# Fitting a helical minibinder to a phasin domain

The site on this target, a phasin domain-containing protein, poses a problem of mixed chemistry. Aromatic and aliphatic side chains lie among arginines and aspartates, on helices and adjoining loops. A binder has to cover the greasy surface without leaving nearby charges cut off from both water and a partner.

Target sequence: MSLTNNWDGFLEAVRDGVVVLAKNTVNDAVSQAQNDAQAFIAKTETRLKRWGDALADGVIDLDDFEFLVGGQRDLAQLHALKAIGLAKAQLERFRQGLISLIVTSASEAVGL

The binder has 72 residues and meets the site with two helices.

Starting sequence: NQFAGLSPEEKEAVRQELERQYDITFNKLEKSIIEMRAAEKAGDKEAYRIASSEFNRLYAIQQSLFAQLAQL

Co-folded model of the target and the binder:
Amino acid sequence: MSLTNNWDGFLEAVRDGVVVLAKNTVNDAVSQAQNDAQAFIAKTETRLKRWGDALADGVIDLDDFEFLVGGQRDLAQLHALKAIGLAKAQLERFRQGLISLIVTSASEAVGL
Amino acid sequence: NQFAGLSPEEKEAVRQELERQYDITFNKLEKSIIEMRAAEKAGDKEAYRIASSEFNRLYAIQQSLFAQLAQL
Repeated sequence: MSLTNNWDGFLEAVRDGVVVLAKNTVNDAVSQAQNDAQAFIAKTETRLKRWGDALADGVIDLDDFEFLVGGQRDLAQLHALKAIGLAKAQLERFRQGLISLIVTSASEAVGL
Repeated sequence: NQFAGLSPEEKEAVRQELERQYDITFNKLEKSIIEMRAAEKAGDKEAYRIASSEFNRLYAIQQSLFAQLAQL
């Protein structure tokens, strides 16, 4: 199944995973983490769909997908999380975890 | 810091140009990855060598652009 055609399944998986990620990295700031994850996904949606569809079609492998998604990490501005004064190290752990969560959620959404 | 003498407006203009270059470079990097996987599947060692050389060149450019953006 393509990532584009199961975009809602992908978004649900990310949203569910952000709850756990926020507890583990950013002091359980779930509302801010959800806002920032949604902003990042919205900013990268066209690329994520293109790469996720390529992954589903076998055009690229999962390592390639992770590299491409990781290259977008600078677009994760994390404005809501920054506004509550979290340490830089916490923000970086959340950012890395978000990339990994997106990779995992996309793999699940396409049936890998 | 090569940007320390710039006004906020000048820094923003530089940031926008660097982000534009980063985006263009990243699109080419994506293409090189697709070409490497296609060459690998075809068993085309020469095409793989060409695509991986291009990937390495583009990755170095991407790292340079990232380092400049981090200074702003």

All structures here are computed, and every effect on binding is estimated from those models rather than measured. Each variant makes its swaps in the working design, meaning the best design so far, and is compared with it. Swaps always refer to binder residues.

## 1. Y22F and E30K

Problem: On helix 1, Y22F removes a hydroxyl and E30K reverses a charge. What follows?

Solution: The predicted effect is strongly negative. In the working design, binder Y22 hydrogen-bonds to the backbone of target G71, while binder E30 forms a salt bridge with target R50, hydrogen-bonds to W51 and rests against W51 and L68. The variant cannot be placed reliably on the target. Lysine may be repelled by R50, but the missing hydroxyl could also matter.

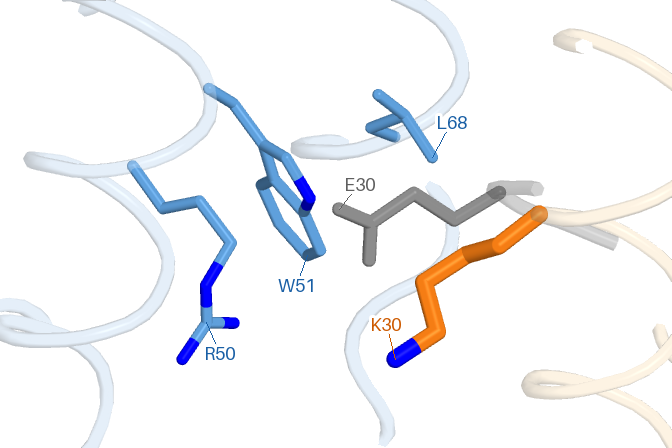
The E30K swap near target R50, W51 and L68, with the old side chain gray, the new one orange and target residues blue. In every panel, a dashed line is a polar contact in that particular model; some don't hold up in repeat predictions, and the text doesn't count them.

## 2. I33L and Y59F

Problem: I33L moves a methyl branch on helix 1, and Y59F removes a hydroxyl on helix 2. How does the design respond?

Solution: The pair is predicted to be about neutral and is not kept. Binder L33 retains the isoleucine's contacts with target D64 and L68 but loses F67. Binder F59 leans on target F67 as the tyrosine does, which suggests that the ring is enough for this contact.

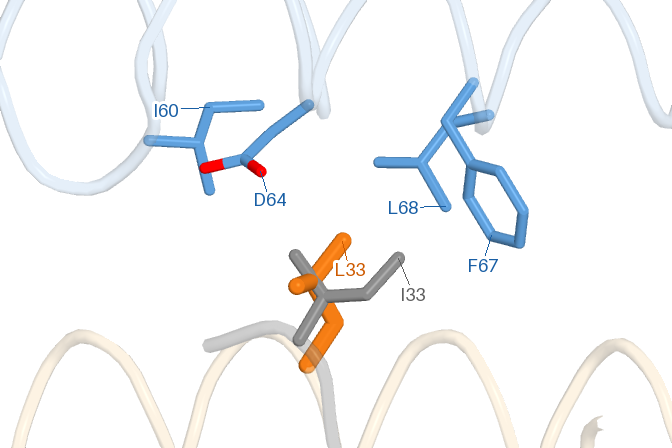
The I33L swap among target I60, D64, F67 and L68.

## 3. K41E and F55Q

Problem: What happens when K41E puts an acid on helix 1 and F55Q puts an amide on helix 2?

Solution: The variant scores far below the working design. Binder position 41 loses its hydrogen bond to the backbone of target G58, and position 55 no longer holds against target F67. Glutamate cannot donate a hydrogen bond as lysine does, and glutamine lacks a broad nonpolar face, so either swap could be responsible.

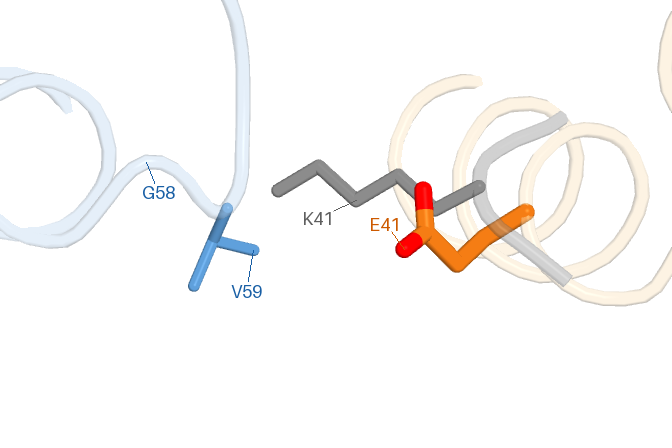
The K41E swap beside target G58 and V59.

## 4. D23T and E30K

Problem: D23T and E30K replace two acids on helix 1 with a small alcohol and a base. How does this combination fare?

Solution: It is heavily disfavored by the calculation. The swaps remove the acids that pair binder D23 with target R47 and binder E30 with target R50, and no trustworthy bound arrangement emerges. A more positive helix is plausibly a poor match for these arginines.

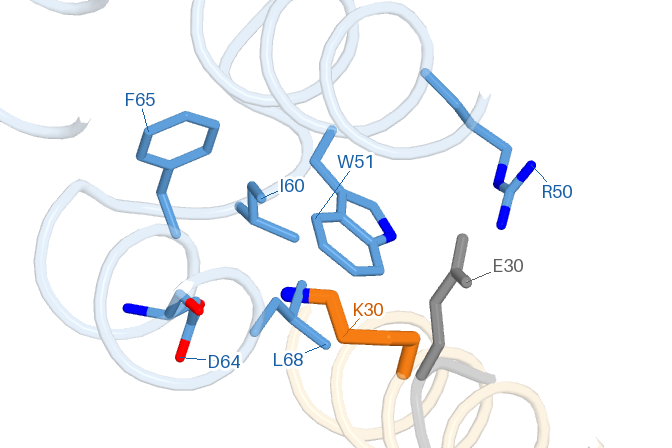
The E30K swap, with the variant laid onto the earlier design's pose, near target R50, W51, D64 and L68.

## 5. Y22H and E30S

Problem: Y22H brings a smaller ring to helix 1, and E30S a short, uncharged side chain. What is the effect?

Solution: The swaps are predicted to be highly deleterious. The binder's placement is again uncertain, so new contacts cannot be read. Serine lacks the charge and reach that glutamate offers target R50 and W51, and histidine may fall short of the target G71 backbone. A variant can apparently lose its fit without any charge reversal.

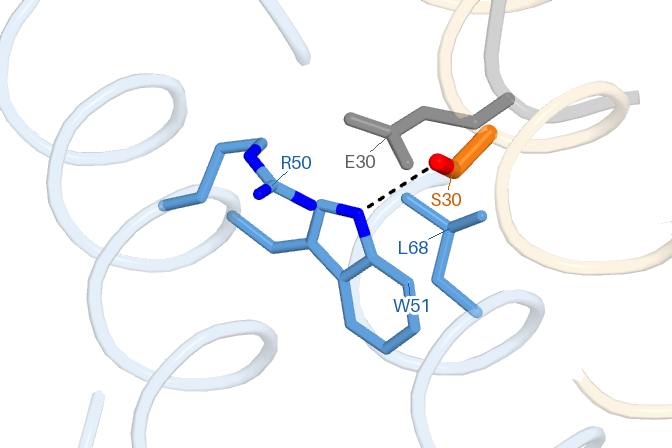
The E30S swap with target R50, W51 and L68.

## 6. E30D and Q62M

Problem: E30D shortens an acid by one carbon, while Q62M makes a helix 2 position less polar. Where does the variant land?

Solution: It scores far below the working design. Binder D30 still bonds with target R50 and W51 but no longer reaches L68, and binder I34 loses touch with target V59. Neither residue at binder position 62 makes a lasting target contact. The shorter acid may pull the helix out of its fit, although an indirect effect of methionine cannot be excluded.

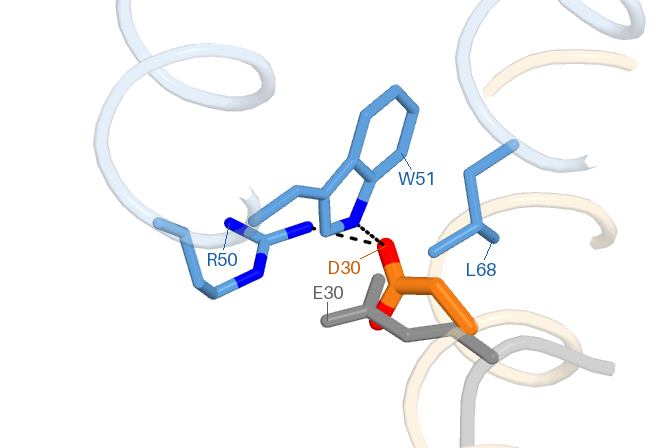
The E30D swap with target R50, W51 and L68.

## 7. N27D and F66L

Problem: N27D adds a negative charge to helix 1, and F66L trims a hydrophobic side chain on helix 2. What do they do together?

Solution: The predicted effect is strongly positive, and this variant becomes the working design. At binder position 27, a hydrogen bond to target R47 becomes a salt bridge. Binder L66 only grazes target D74, where the phenylalanine presses against it. Binder R37 also gains a salt bridge with target D61. Better charge pairing and the removal of a ring from beside an acid are both plausible causes.

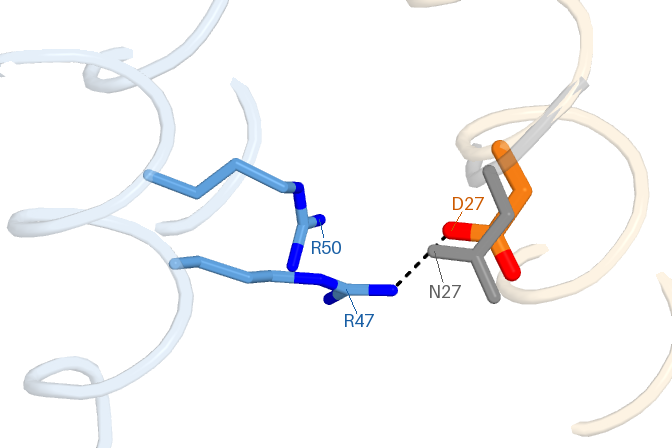
The N27D swap near target R47 and R50.

## 8. I34V and R37Q

Problem: Further along helix 1, I34V removes a carbon and R37Q removes a charge. How does the calculation treat them?

Solution: The pair is disfavored. Binder Q37 gives up the arginine's salt bridges with target D61 and D64, instead touching A54 and V59 and hydrogen-bonding to D57. Binder V34 leaves target V59 and just brushes R50. The whole binder shifts, and its I33 trades target D64 and F67 for I60. The new contacts apparently do not repay the losses.

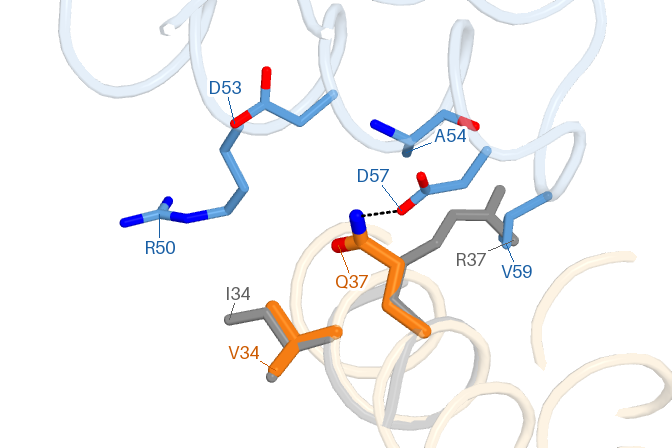
The R37Q and I34V swaps, with the old binder laid onto the new pose, near target R50, A54, D57 and V59.

## 9. R37E and L66N

Problem: What comes of reversing a charge with R37E while adding polarity with L66N?

Solution: A large negative effect is predicted. Binder E37 sits close to target D61 and D64, so like charges now meet where the arginine forms salt bridges. Binder N66 loses the leucine's faint contact with target D74. Repulsion seems the likelier cause, though the swaps are not tested separately.

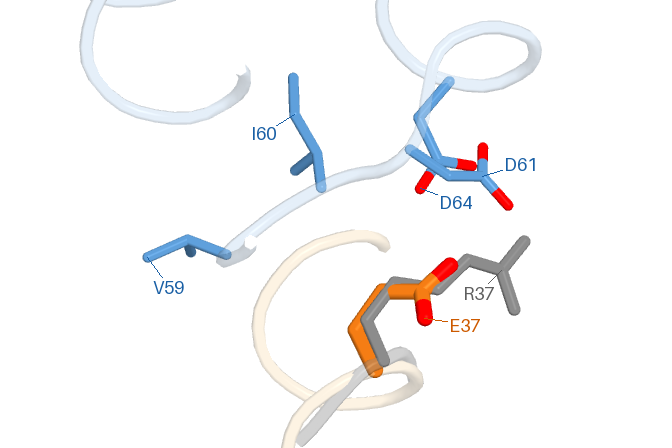
The R37E swap near target V59, I60, D61 and D64.

## 10. F26D and I33K

Problem: F26D and I33K turn two hydrophobic residues on helix 1 into charged ones. How does that trade work out?

Solution: It is predicted to be strongly deleterious. Both new residues find salt bridges, binder D26 with target R47 and binder K33 with target D64. However, position 26 loses target L68 and G71, position 33 loses F67 and L68, and binder L29 also parts from F67. Ion pairs, which cost energy to pull out of water, probably cannot replace this nonpolar cover.

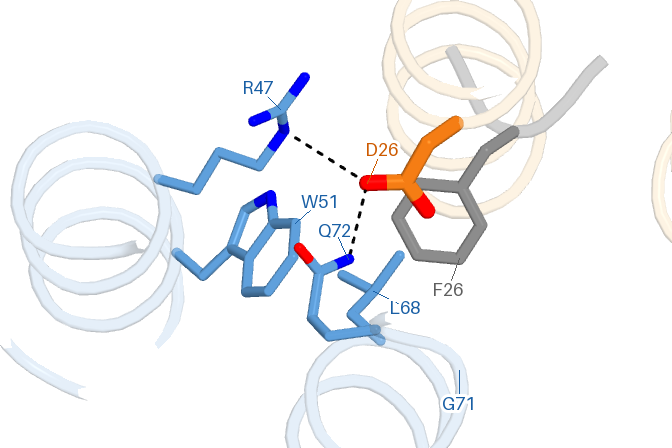
The F26D swap among target R47, W51, L68, G71 and Q72.

## 11. I34P and F55K

Problem: I34P places proline in helix 1, and F55K places lysine in helix 2. What is the result?

Solution: The variant scores below the working design. The contacts do not explain why: binder P34 still meets target V59, binder K55 still meets target F67, and binder E19 gains a salt bridge with target R73. Proline may strain the helix, or lysine may be a poorer partner for an aromatic ring.

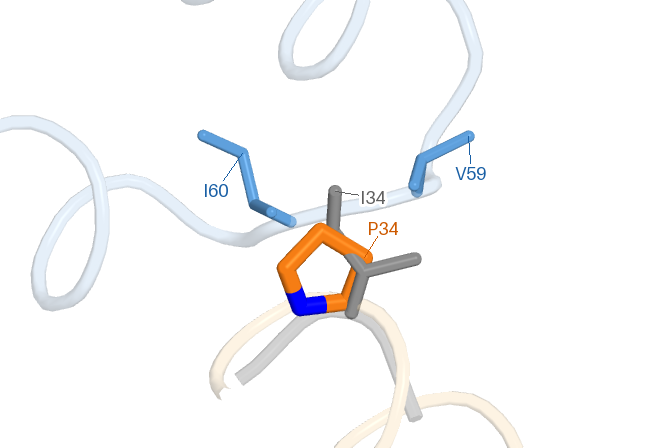
The I34P swap beside target V59 and I60.

## 12. R37K and Y59F

Problem: R37K exchanges one base for another, and Y59F one aromatic residue for another. How does the variant compare?

Solution: The calculation strongly disfavors it. Binder K37 keeps the salt bridges to target D61 and D64 but loses the arginine's close packing against D64. Binder F59 stays on target F67. Since Y59F also appears in a neutral pair, suspicion falls on R37K, and arginine's flat, broad head may matter beyond its charge.

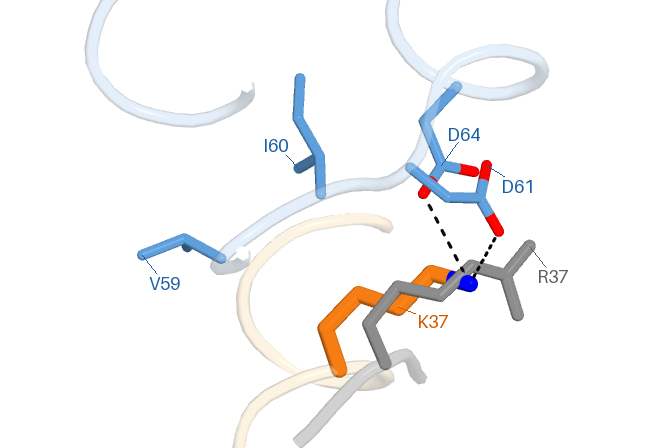
The R37K swap near target V59, I60, D61 and D64.

## 13. K41I and F55I

Problem: K41I and F55I put an isoleucine on each helix. What does the calculation make of that?

Solution: The predicted effect is large and negative. Binder I41 has no side-chain donor for the target G58 backbone, and binder I55 makes no stable contact with target F67. Binder E30 also trades packing against target L68 for R50. As in variant 3, positions 41 and 55 disengage together, so their shares of the loss remain unknown.

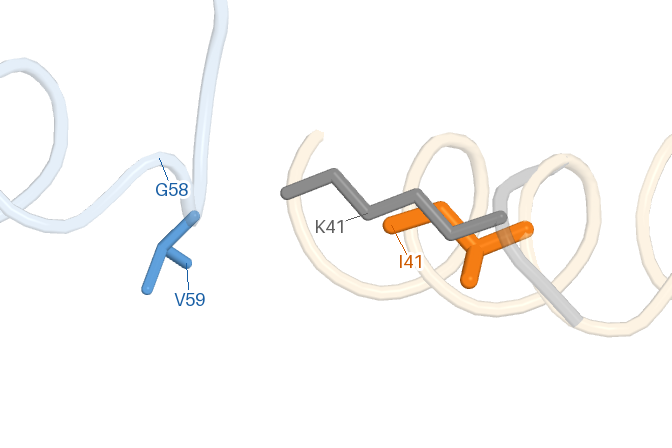
The K41I swap beside target G58 and V59.

## 14. E30D and F55I

Problem: E30D and F55I shrink two side chains, keeping one acidic and the other hydrophobic. How do they fare?

Solution: Together they score far below the working design. Binder D30 again keeps target R50 and W51 while losing L68, and binder I55 again misses target F67. New contacts, from binder Y22 to target L75 and from binder L66 to target D74, do not make up the difference. Reach seems to count as well as chemical class.

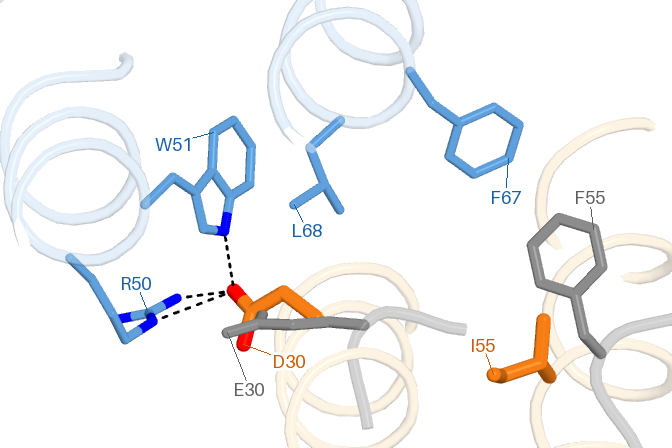
The E30D and F55I swaps with target R50, W51, F67 and L68.

## 15. F26L and D27N

Problem: F26L replaces a ring with a branched chain, and D27N restores the starting amide next door. What is the net effect?

Solution: The pair is predicted to be beneficial, and both swaps enter the working design. Binder L26 keeps target W51 and exchanges L68 and G71 for R47 and Q72. Binder N27 returns from a salt bridge to a hydrogen bond with target R47. Elsewhere, binder E19 gains packing and a salt bridge with target R73, and binder Y22 settles against target G71. The smaller leucine may let this end of the helix seat better, but neither swap is isolated.

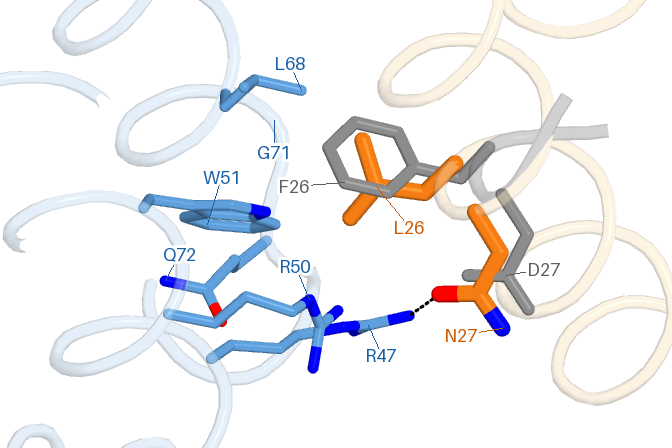
The F26L and D27N swaps among target R47, W51, L68, G71 and Q72.

## 16. Y22F and E30R

Problem: What happens when Y22F removes the hydroxyl and E30R introduces a long, basic side chain?

Solution: The variant is strongly disfavored by the calculation, which finds no dependable way to seat it. Binder F22 lacks the hydroxyl for bonding to the target G71 backbone. In the old arrangement, binder R30 would also face target R50, so repulsion is a reasonable suspect.

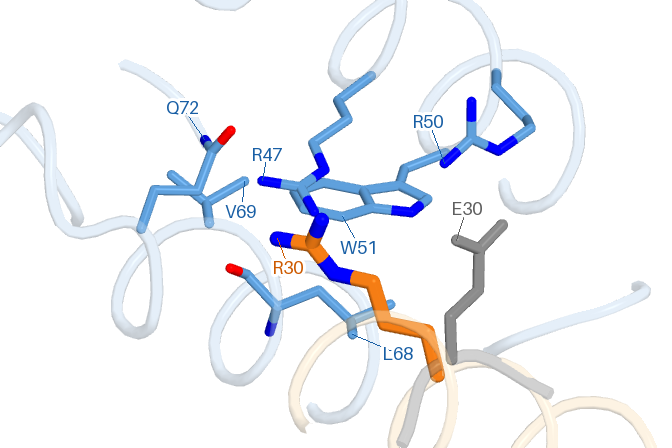
The E30R swap, with the variant laid onto the earlier design's pose, near target R47, R50, W51 and L68.

## 17. E30R and K41R

Problem: E30R and K41R put arginines in place of an acid and a base on helix 1. What is the outcome?

Solution: The swaps are predicted to be severely deleterious. The modelled complex is too uncertain to show whether binder R41 preserves the bond to target G58. Because K41R conserves charge, the loss of glutamate beside target R50 and W51 is the more likely cause, in keeping with every other variant at binder position 30.

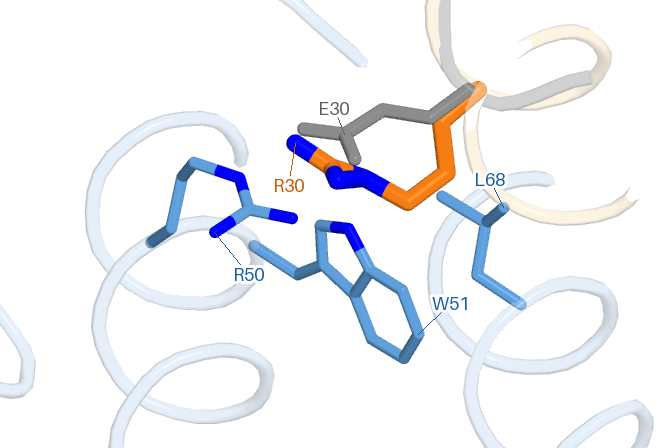
The E30R swap, with the variant laid onto the earlier design's pose, beside target R50, W51 and L68.

## What the target wants from a binder

The best design is variant 15, which scores far above the start and has a confidently predicted interface. With position 27 back to asparagine, it differs from the start only by F26L and F66L.

Final sequence: NQFAGLSPEEKEAVRQELERQYDITLNKLEKSIIEMRAAEKAGDKEAYRIASSEFNRLYAIQQSLLAQLAQL

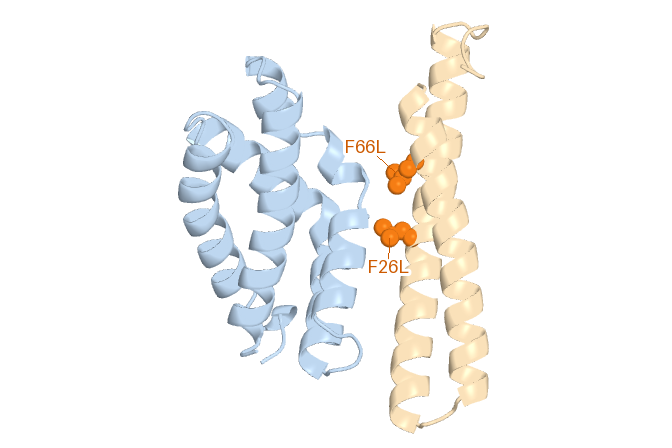
The whole final complex, with the target pale blue, the binder pale orange and the side chains changed by F26L and F66L as orange spheres.

The predictions favor an interface carried mainly by helix 1, with charged residues matched in shape as well as sign. Binder E30 pairs with target R50 while reaching W51 and L68, and binder R37 spans target D61 and D64. Binder E19 and D23 supply acids for target R73 and R47, and binder N27 adds a hydrogen bond to R47. Donors at binder Y22 and K41 meet the target backbone at G71 and G58.

Among these polar anchors, the models favor nonpolar cover: binder L26 on target W51, binder I33 on target F67 and L68, binder I34 on target V59, and binder L29, F55 and Y59 around target F67. Leucines at binder positions 26 and 66 are jointly preferred to phenylalanines.

Because the swaps come in pairs, advice on any single position is an inference. With that caution, the predictions argue against shortening, neutralizing or reversing binder E30, replacing R37 even with lysine, charging positions 26 and 33, putting proline in helix 1, or giving up the F55 ring and the K41 donor. They favor salt bridges that leave the hydrophobic packing in place.